# Designing a minibinder for an Actinomycetota cyclase

The target is a cyclase from Actinomycetota, possibly a single domain of it: MPTSFAVTTRTTASVEDLFDASLSIDHHLESMRSSGERAVAGVTSGTIGLGESVTWRARHFGIRFTMTSRITALDRPHRFVDEQTRGPFRSFRHEHVFRSEGTRTVMVDTLTVESPTLGVPAFGTLVERLILVPYLRRLIRQRNAHLVAAVAPTPPAASSS

The starting binder is: MKETKEEKEDKIEFAKFVLNFLEKGAKALNGEGELPFLDEEDDDEFQSLIEFAARNMDYISPELAERARRLYERVRRR

Predicted structure:
Amino acid sequence: MPTSFAVTTRTTASVEDLFDASLSIDHHLESMRSSGERAVAGVTSGTIGLGESVTWRARHFGIRFTMTSRITALDRPHRFVDEQTRGPFRSFRHEHVFRSEGTRTVMVDTLTVESPTLGVPAFGTLVERLILVPYLRRLIRQRNAHLVAAVAPTPPAASSS
Amino acid sequence: MKETKEEKEDKIEFAKFVLNFLEKGAKALNGEGELPFLDEEDDDEFQSLIEFAARNMDYISPELAERARRLYERVRRR
């Protein structure tokens, strides 16, 4: 039973800049430094495009995971989708949507995730609700804060004069 | 419909992740570490998840089920 959730980010960065940064393998790795994430196969640096794949290796709660994702839809600069093709989830889909609202950009990340079978269905449902959703939501917020910072105009440094 | 060796290993690794998370979460709720997205409102549901783990991980691994049972006993005594 897949579980879905969304994270909404609002910023003054342009739609195009934020969209392009979201496809950067390098920005993703920088945003996930705390998990030791590495790109070990596929598009391992630069920008990933439609139909391309990347294999990630990261450590979460002491366990090393390997996951391969592929870009299955891409409509620049409005939308793209990545989906797990191999990894720890039964299924994983991440939709990225970008739009303008006045002078701001709104980015909506919708994740749909399903844990592997761990016995009875109620256990998998609780794992999704109590572990996967809050943990993934935190990781997406961390990634998005990095993306916004990387593409936003640098604020004036505080003058120390 | 038999699982492949890879599928069984993936489930074991995922179950280890769940237990490592639960062990760290239990410590954080007792003030013994950090799991910053948990709060006091999750205590009852979190204890229920530990109880589910204690009852359901034999399907995956007897060793992990024993870890889960020991964790449940520690948390239940609070």

All structures and outcomes here are computed predictions, unconfirmed by experiment.

## Variant 1

In binder helix 1, Lys11 touches target Thr117, while Ala15 has no steady partner. Does the p.Lys11Leu/p.Ala15Leu variant enhance binding?

Yes, it is predicted to, and it becomes the incumbent, the design that later variants build on. Leu11 meets target Pro116, and Leu15 reaches target Leu118 and Phe123. Together the leucines probably cover this hydrophobic loop more fully.

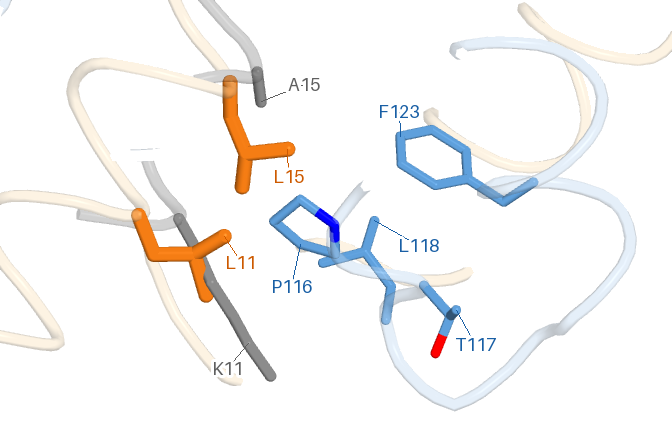
Close-up of p.Lys11Leu/p.Ala15Leu, with old side chains gray, new ones orange, and target Pro116, Thr117, Leu118 and Phe123 blue. The close-ups each come from a single predicted structure, whose polar contacts are dashed; the discussion ignores those that don't recur across predictions.

## Variant 2

In binder helix 1, Phe14 nestles among target Pro88, Phe89, Pro116, Val127 and Leu132, while Asn20 touches target Ile63 and hydrogen-bonds to the target's Phe61 backbone. What is the call on p.Phe14Tyr/p.Asn20Asp: keep, cut or indifferent?

Indifferent; predicted binding is flat, and the incumbent stays. Tyr14 trades target Val127 and Leu132 for a hydrogen bond to Ser115, while Asp20 touches target Phe61 without the backbone bond. Gains and losses may cancel.

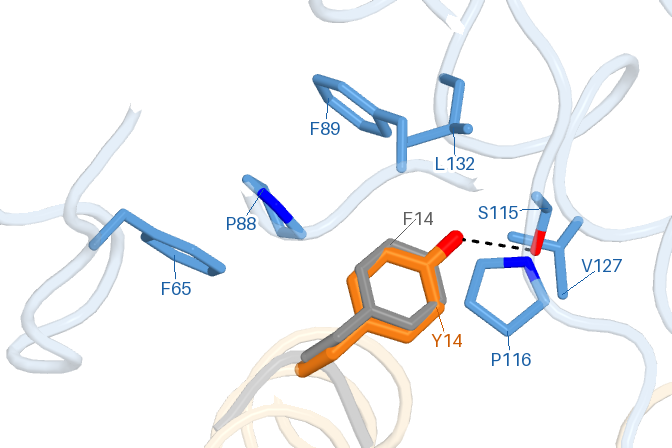
The p.Phe14Tyr mutation beside target Pro88, Ser115 and Pro116.

## Variant 3

Binder Phe14 fills a hydrophobic pocket, and Glu45 in helix 2 touches target Leu126 and forms a salt bridge with Arg129. Does p.Phe14Leu/p.Glu45Leu give better affinity than the incumbent has?

No, predicted affinity is far poorer. No reliable pose emerges, perhaps because a large ring and a charge pair vanish together.

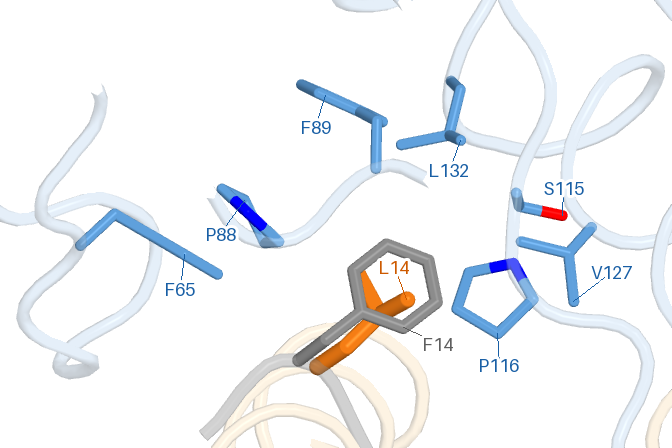
The p.Phe14Leu mutation with target Phe89, Pro116 and Val127.

## Variant 4

In binder helix 2, Leu49 lies against target Phe123, Leu126 and Val127, and Asn56 against target Leu118 and Val120. How does p.Leu49Tyr/p.Asn56Ile change affinity?

It is predicted to lower it sharply, leaving the binder's placement uncertain. Tyrosine may crowd the target helix, though either mutation could be responsible.

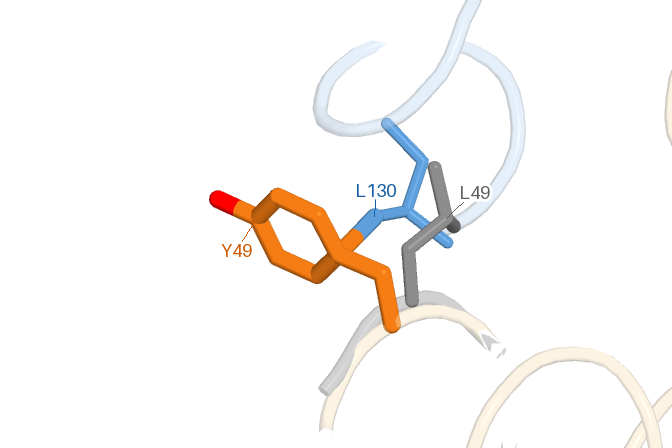
The p.Leu49Tyr mutation near target Leu130, with the old binder overlaid on the new pose.

## Variant 5

In binder helix 1, Asp10 pairs with target Arg86, Phe17 contacts target His60, Phe61, Ile63, Phe65 and Ile131, and Phe21 shares Phe61 and Ile131. Does p.Asp10Ala/p.Phe17Tyr/p.Phe21Leu enhance binding?

No, it greatly reduces predicted binding, and the pose is unreliable. A buried hydroxyl, a missing ring and a broken salt bridge are all plausible costs.

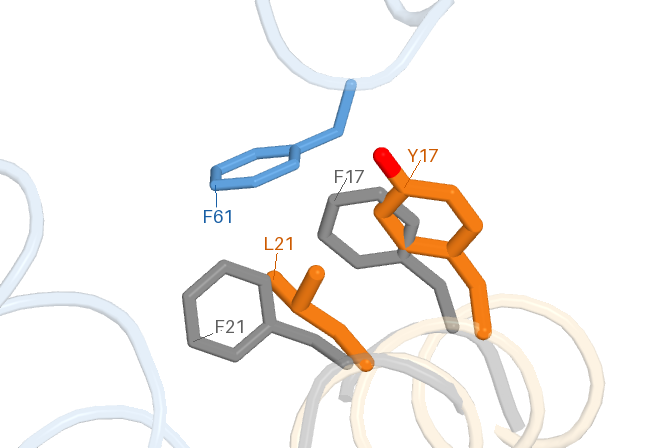
The p.Phe17Tyr/p.Phe21Leu mutations near target Phe61, with the old binder overlaid on the new pose.

## Variant 6

Binder Phe14 occupies its pocket, loop residue Pro36 grazes target Arg138, and Ser48 in helix 2 brushes target Leu126. Is p.Phe14Tyr/p.Pro36Tyr/p.Ser48Phe one to keep, cut or treat as indifferent?

Cut; modelled binding worsens. Tyr14 again bonds to target Ser115, but Tyr36 and Phe48 find no steady partner, and helix 2 loses contacts with target Ala122 and Leu118. The added rings may disturb the binder without burying useful surface.

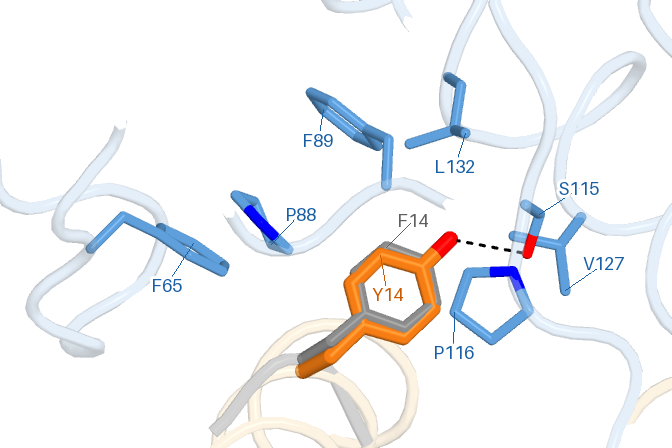
The p.Phe14Tyr mutation among target Phe89, Ser115 and Leu132.

## Variant 7

Binder Phe17 spans the patch around target Phe61, whose backbone bonds to binder Asn20. Does p.Phe17Ile/p.Asn20Asp give better affinity than the incumbent has?

No, computed affinity is far poorer, with no dependable pose. Asp20 is tolerated in variant 2, which suggests, without proving, that isoleucine cannot replace the broad ring.

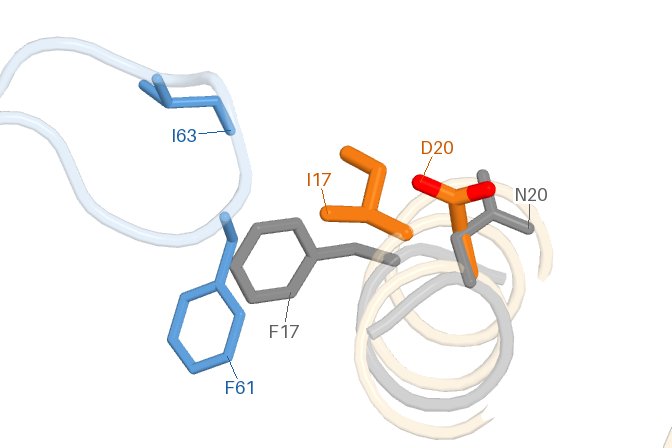
The p.Phe17Ile/p.Asn20Asp mutations near target Phe61 and Ile63, with the old binder overlaid on the new pose.

## Variant 8

Binder loop residue Phe37 rests on target Pro134, Tyr135 and Arg138, and Asn56 on target Leu118 and Val120. How does p.Phe37Tyr/p.Asn56Phe change affinity?

It is expected to lower it. Tyr37 loses target Tyr135. Phe56 adds target Thr117 and Phe123, but binder Leu15, Val18 and Asp42 each lose a partner, so the extra bulk may shift the fit.

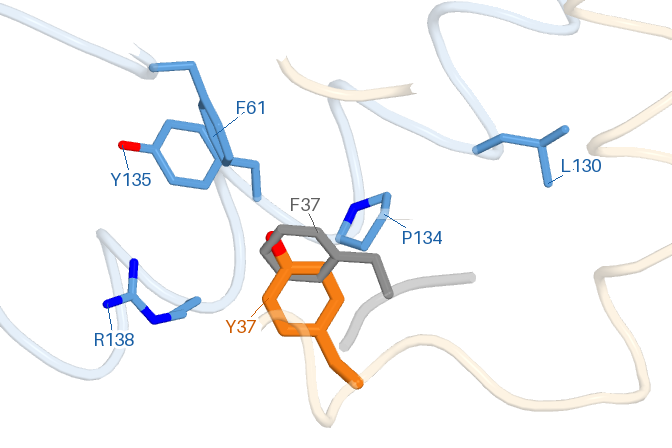
The p.Phe37Tyr mutation with target Pro134, Tyr135 and Arg138.

## Variant 9

Binder Phe14 sits in its pocket, loop residue Leu35 touches target Phe61, and Asn56 meets target Leu118 and Val120. Does p.Phe14Ile/p.Leu35Val/p.Asn56Gly enhance binding?

No, predicted binding falls steeply, and no pose is trustworthy. All three side chains shrink, probably leaving gaps, and glycine may also loosen helix 2.

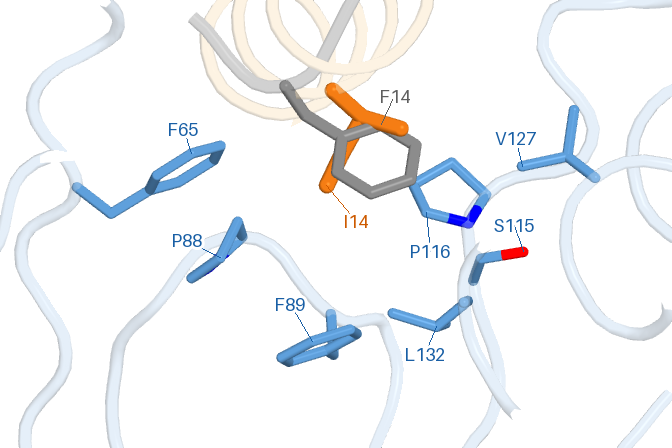
The p.Phe14Ile mutation with target Pro88, Phe89 and Pro116.

## Variant 10

Near the binder's pocket-filling Phe14, Lys16 touches target Ile63, while Ala53 in helix 2 skims target Phe123. What is the call on p.Phe14Leu/p.Lys16Leu/p.Ala53Met: keep, cut or indifferent?

Cut; modelled binding is far worse. Leu16 retains target Ile63 and Met53 meets target Phe123, but Leu14 holds only target Pro116. An underfilled pocket is a likely contributor.

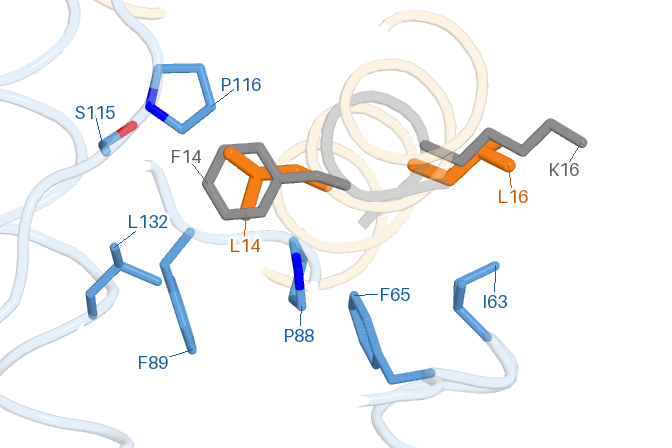
The p.Phe14Leu/p.Lys16Leu mutations with target Ile63, Phe89 and Pro116.

## Variant 11

Binder Lys16 leans on target Ile63, and Phe37 on target Pro134, Tyr135 and Arg138. Does p.Lys16Tyr/p.Phe37Met give better affinity than the incumbent has?

No, predicted affinity is much poorer. Tyr16 still touches target Ile63, but Met37 makes no lasting contact. Flexible methionine may anchor the loop less well than a flat ring.

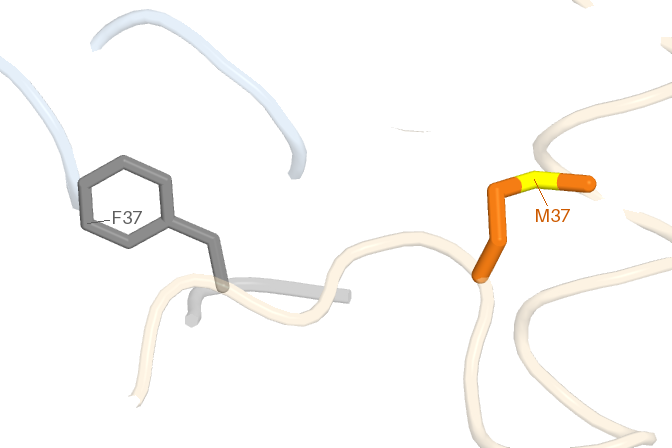
The p.Phe37Met mutation, with the old binder overlaid on the new pose and no target residue within drawing range.

## Variant 12

Binder Phe14 lines the pocket, and Asn20 bonds to the target's Phe61 backbone. How does p.Phe14Ile/p.Asn20Met change affinity?

It is predicted to lower it greatly, and the pose is uncertain. Isoleucine probably fills the pocket poorly, and methionine's side chain cannot replace asparagine's hydrogen bond.

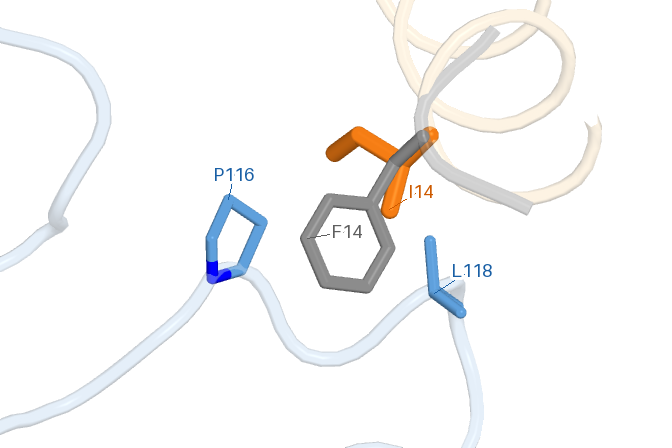
The p.Phe14Ile mutation near target Pro116 and Leu118, with the old binder overlaid on the new pose.

## Variant 13

Binder Leu35 touches target Phe61, Glu45 pairs with target Arg129, and Asn56 contacts target Leu118 and Val120. Does p.Leu35Tyr/p.Glu45Asp/p.Asn56Val enhance binding?

No, it reduces computed binding. Asp45 preserves the salt bridge and Val56 adds target Phe123, but Tyr35 lets go of target Phe61. That loss, or valine's poor fit to a helix, may explain the decline.

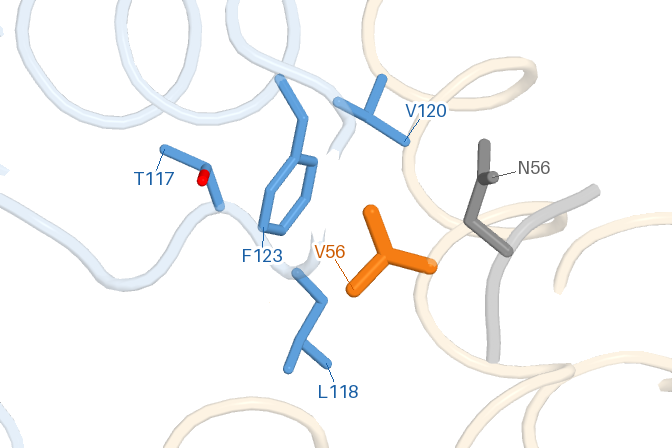
The p.Asn56Val mutation with target Leu118, Val120 and Phe123.

## Variant 14

Binder Asp10 forms a salt bridge with target Arg86, and loop residue Asp42 touches target Leu130. Is p.Asp10Tyr/p.Asp42Asn one to keep, cut or treat as indifferent?

Keep; predicted binding improves, making this the incumbent. Tyr10 lies across target Arg86, Gly87 and Pro88, while Asn42 stays on target Leu130. The ring's coverage may outweigh the lost salt bridge, and a neutral amide may suit leucine better.

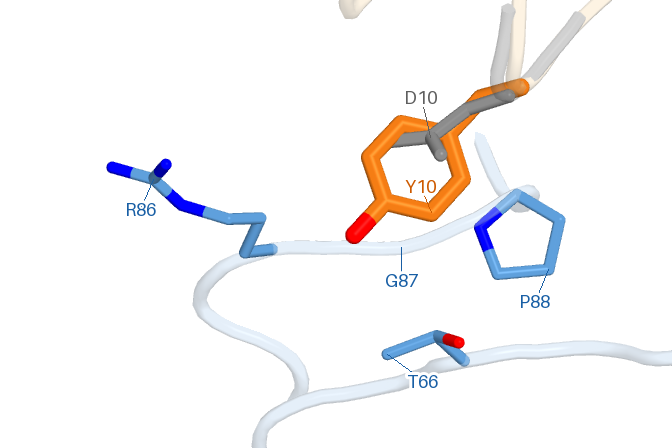
The p.Asp10Tyr mutation with target Arg86, Gly87 and Pro88.

## Variant 15

Where binder helix 2 ends, Asn56 and loop residue Met57 both touch target Leu118. Does p.Asn56Ile/p.Met57Leu give better affinity than the new incumbent has?

No, modelled affinity is far poorer. Ile56 adds target Val120 and Phe123, but Leu57 disengages, and binder Phe14 loses target Pro88 and Phe89. The local gain may come at the pocket's expense.

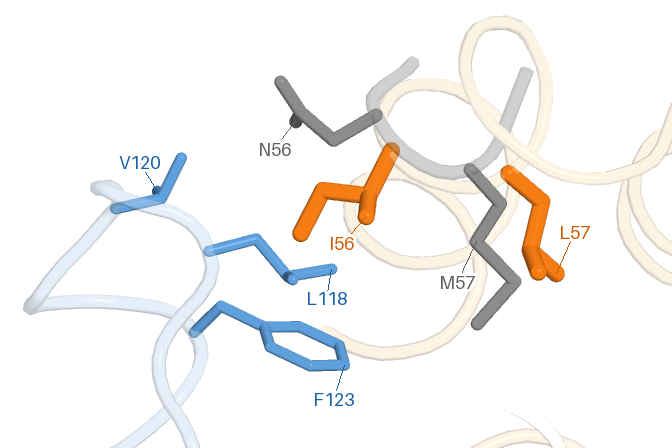
The p.Asn56Ile/p.Met57Leu mutations with target Leu118, Val120 and Phe123.

## Variant 16

Binder loop residues Gly33 and Tyr59, like Asp43 in helix 2, have no steady target partners. How does p.Gly33Ile/p.Asp43Ile/p.Tyr59Lys change affinity?

Predicted affinity is about unchanged, so the incumbent stays. Neither isoleucine engages. Lys59 hydrogen-bonds to the backbone of target Leu118 as binder Met57 leaves that residue, possibly an even exchange.

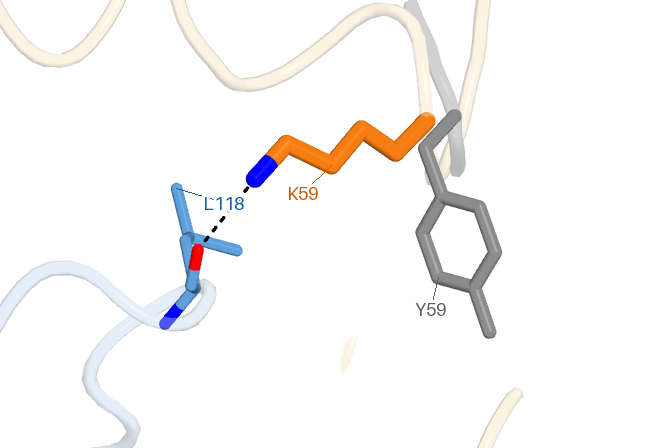
The p.Tyr59Lys mutation beside target Leu118.

## Variant 17

Binder Phe14 reaches target Val127 and Leu132 within its pocket, while Asp43 has no steady contact. Does p.Phe14Tyr/p.Asp43Ile enhance binding?

No, predicted binding is essentially unaltered, and neither mutation is kept. Ile43 remains unengaged. Tyr14 again swaps those two contacts for a hydrogen bond to target Ser115, apparently of similar worth.

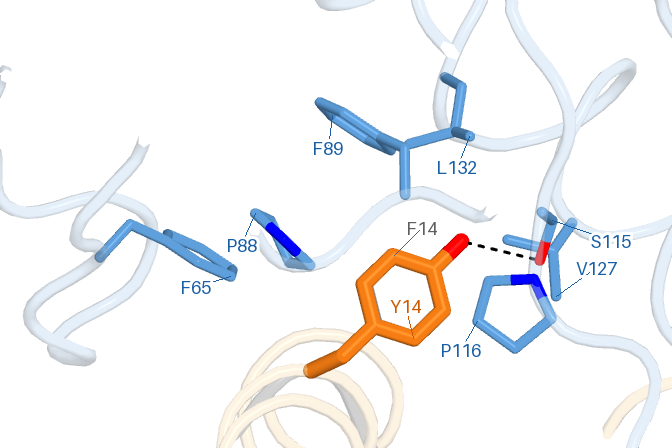
The p.Phe14Tyr mutation with target Ser115, Val127 and Leu132.

## Variant 18

Binder Leu35 touches target Phe61, Ser48 grazes target Leu126, and Leu71 in helix 3 has no steady target partner. What is the call on p.Leu35Phe/p.Ser48Arg/p.Leu71Ile: keep, cut or indifferent?

Keep; computed binding improves, and this becomes the incumbent. Phe35 stays on target Phe61, Arg48 remains marginal, and Ile71 stays uninvolved. Binder Leu49 gains target Leu130 as Val18 loses target Val127. Ring-to-ring packing may help, but the contacts single out no cause.

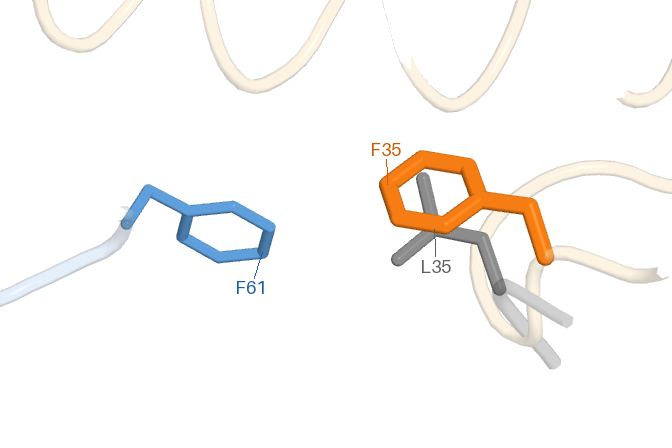
The p.Leu35Phe mutation beside target Phe61.

## Variant 19

Glu13 in binder helix 1 touches target Ile63, while Gly33 has no steady partner. Does p.Glu13Thr/p.Gly33Ile give better affinity than the incumbent has?

No, predicted affinity is about equal, and the incumbent stands. Thr13 meets target Phe65 instead, probably a comparable contact, and Ile33 finds none.

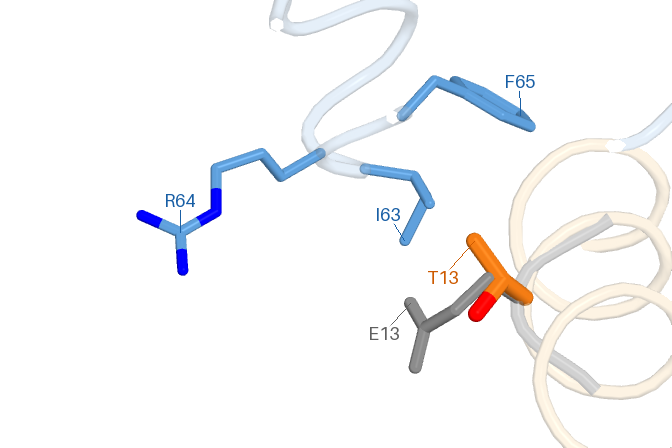
The p.Glu13Thr mutation with target Ile63, Arg64 and Phe65.

## What does this target want from a binder?

The best design is variant 18, predicted to bind far better than the start. It carries p.Asp10Tyr/p.Lys11Leu/p.Ala15Leu/p.Leu35Phe/p.Asp42Asn/p.Ser48Arg/p.Leu71Ile.

Its sequence is: MKETKEEKEYLIEFLKFVLNFLEKGAKALNGEGEFPFLDEENDDEFQRLIEFAARNMDYISPELAERARRIYERVRRR

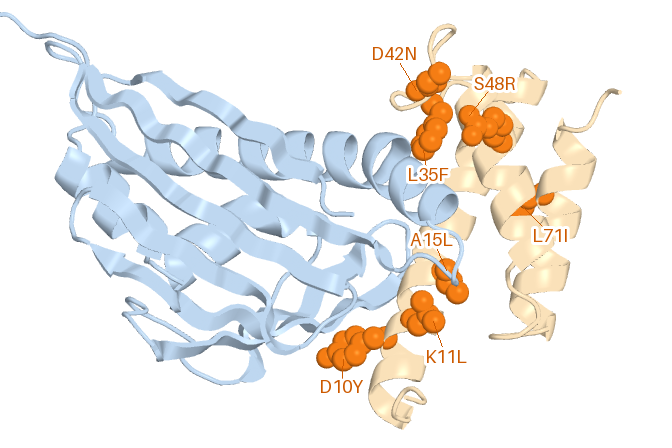
The final complex, with the target pale blue, the binder pale orange, and side chains changed from the start as orange spheres.

The predictions favor a broad hydrophobic face built around aromatic rings. Binder position 14 suits phenylalanine or tyrosine in the pocket by target Pro88 and Pro116. Binder Phe17, Phe21 and Phe35 gather around target Phe61, Phe37 covers target Pro134 and Tyr135, and Tyr10 covers target Gly87 and Pro88.

Leucines at binder positions 11, 15 and 49, with Phe52 and Met57, suit the greasy target stretch from Pro116 to Ile131. Polar contacts complete the fit: binder Glu6 and Glu45 pair with target Arg86 and Arg129, and binder Asn20 bonds to the target backbone.

The predictions disfavor non-aromatic replacements at binder positions 14, 17, 21 and 37, tyrosine at 17, 35, 37 and 49, and hydrophobic residues or glycine in place of Asn56, even when they add contacts. Every variant combines mutations, so these preferences for single positions remain inferences.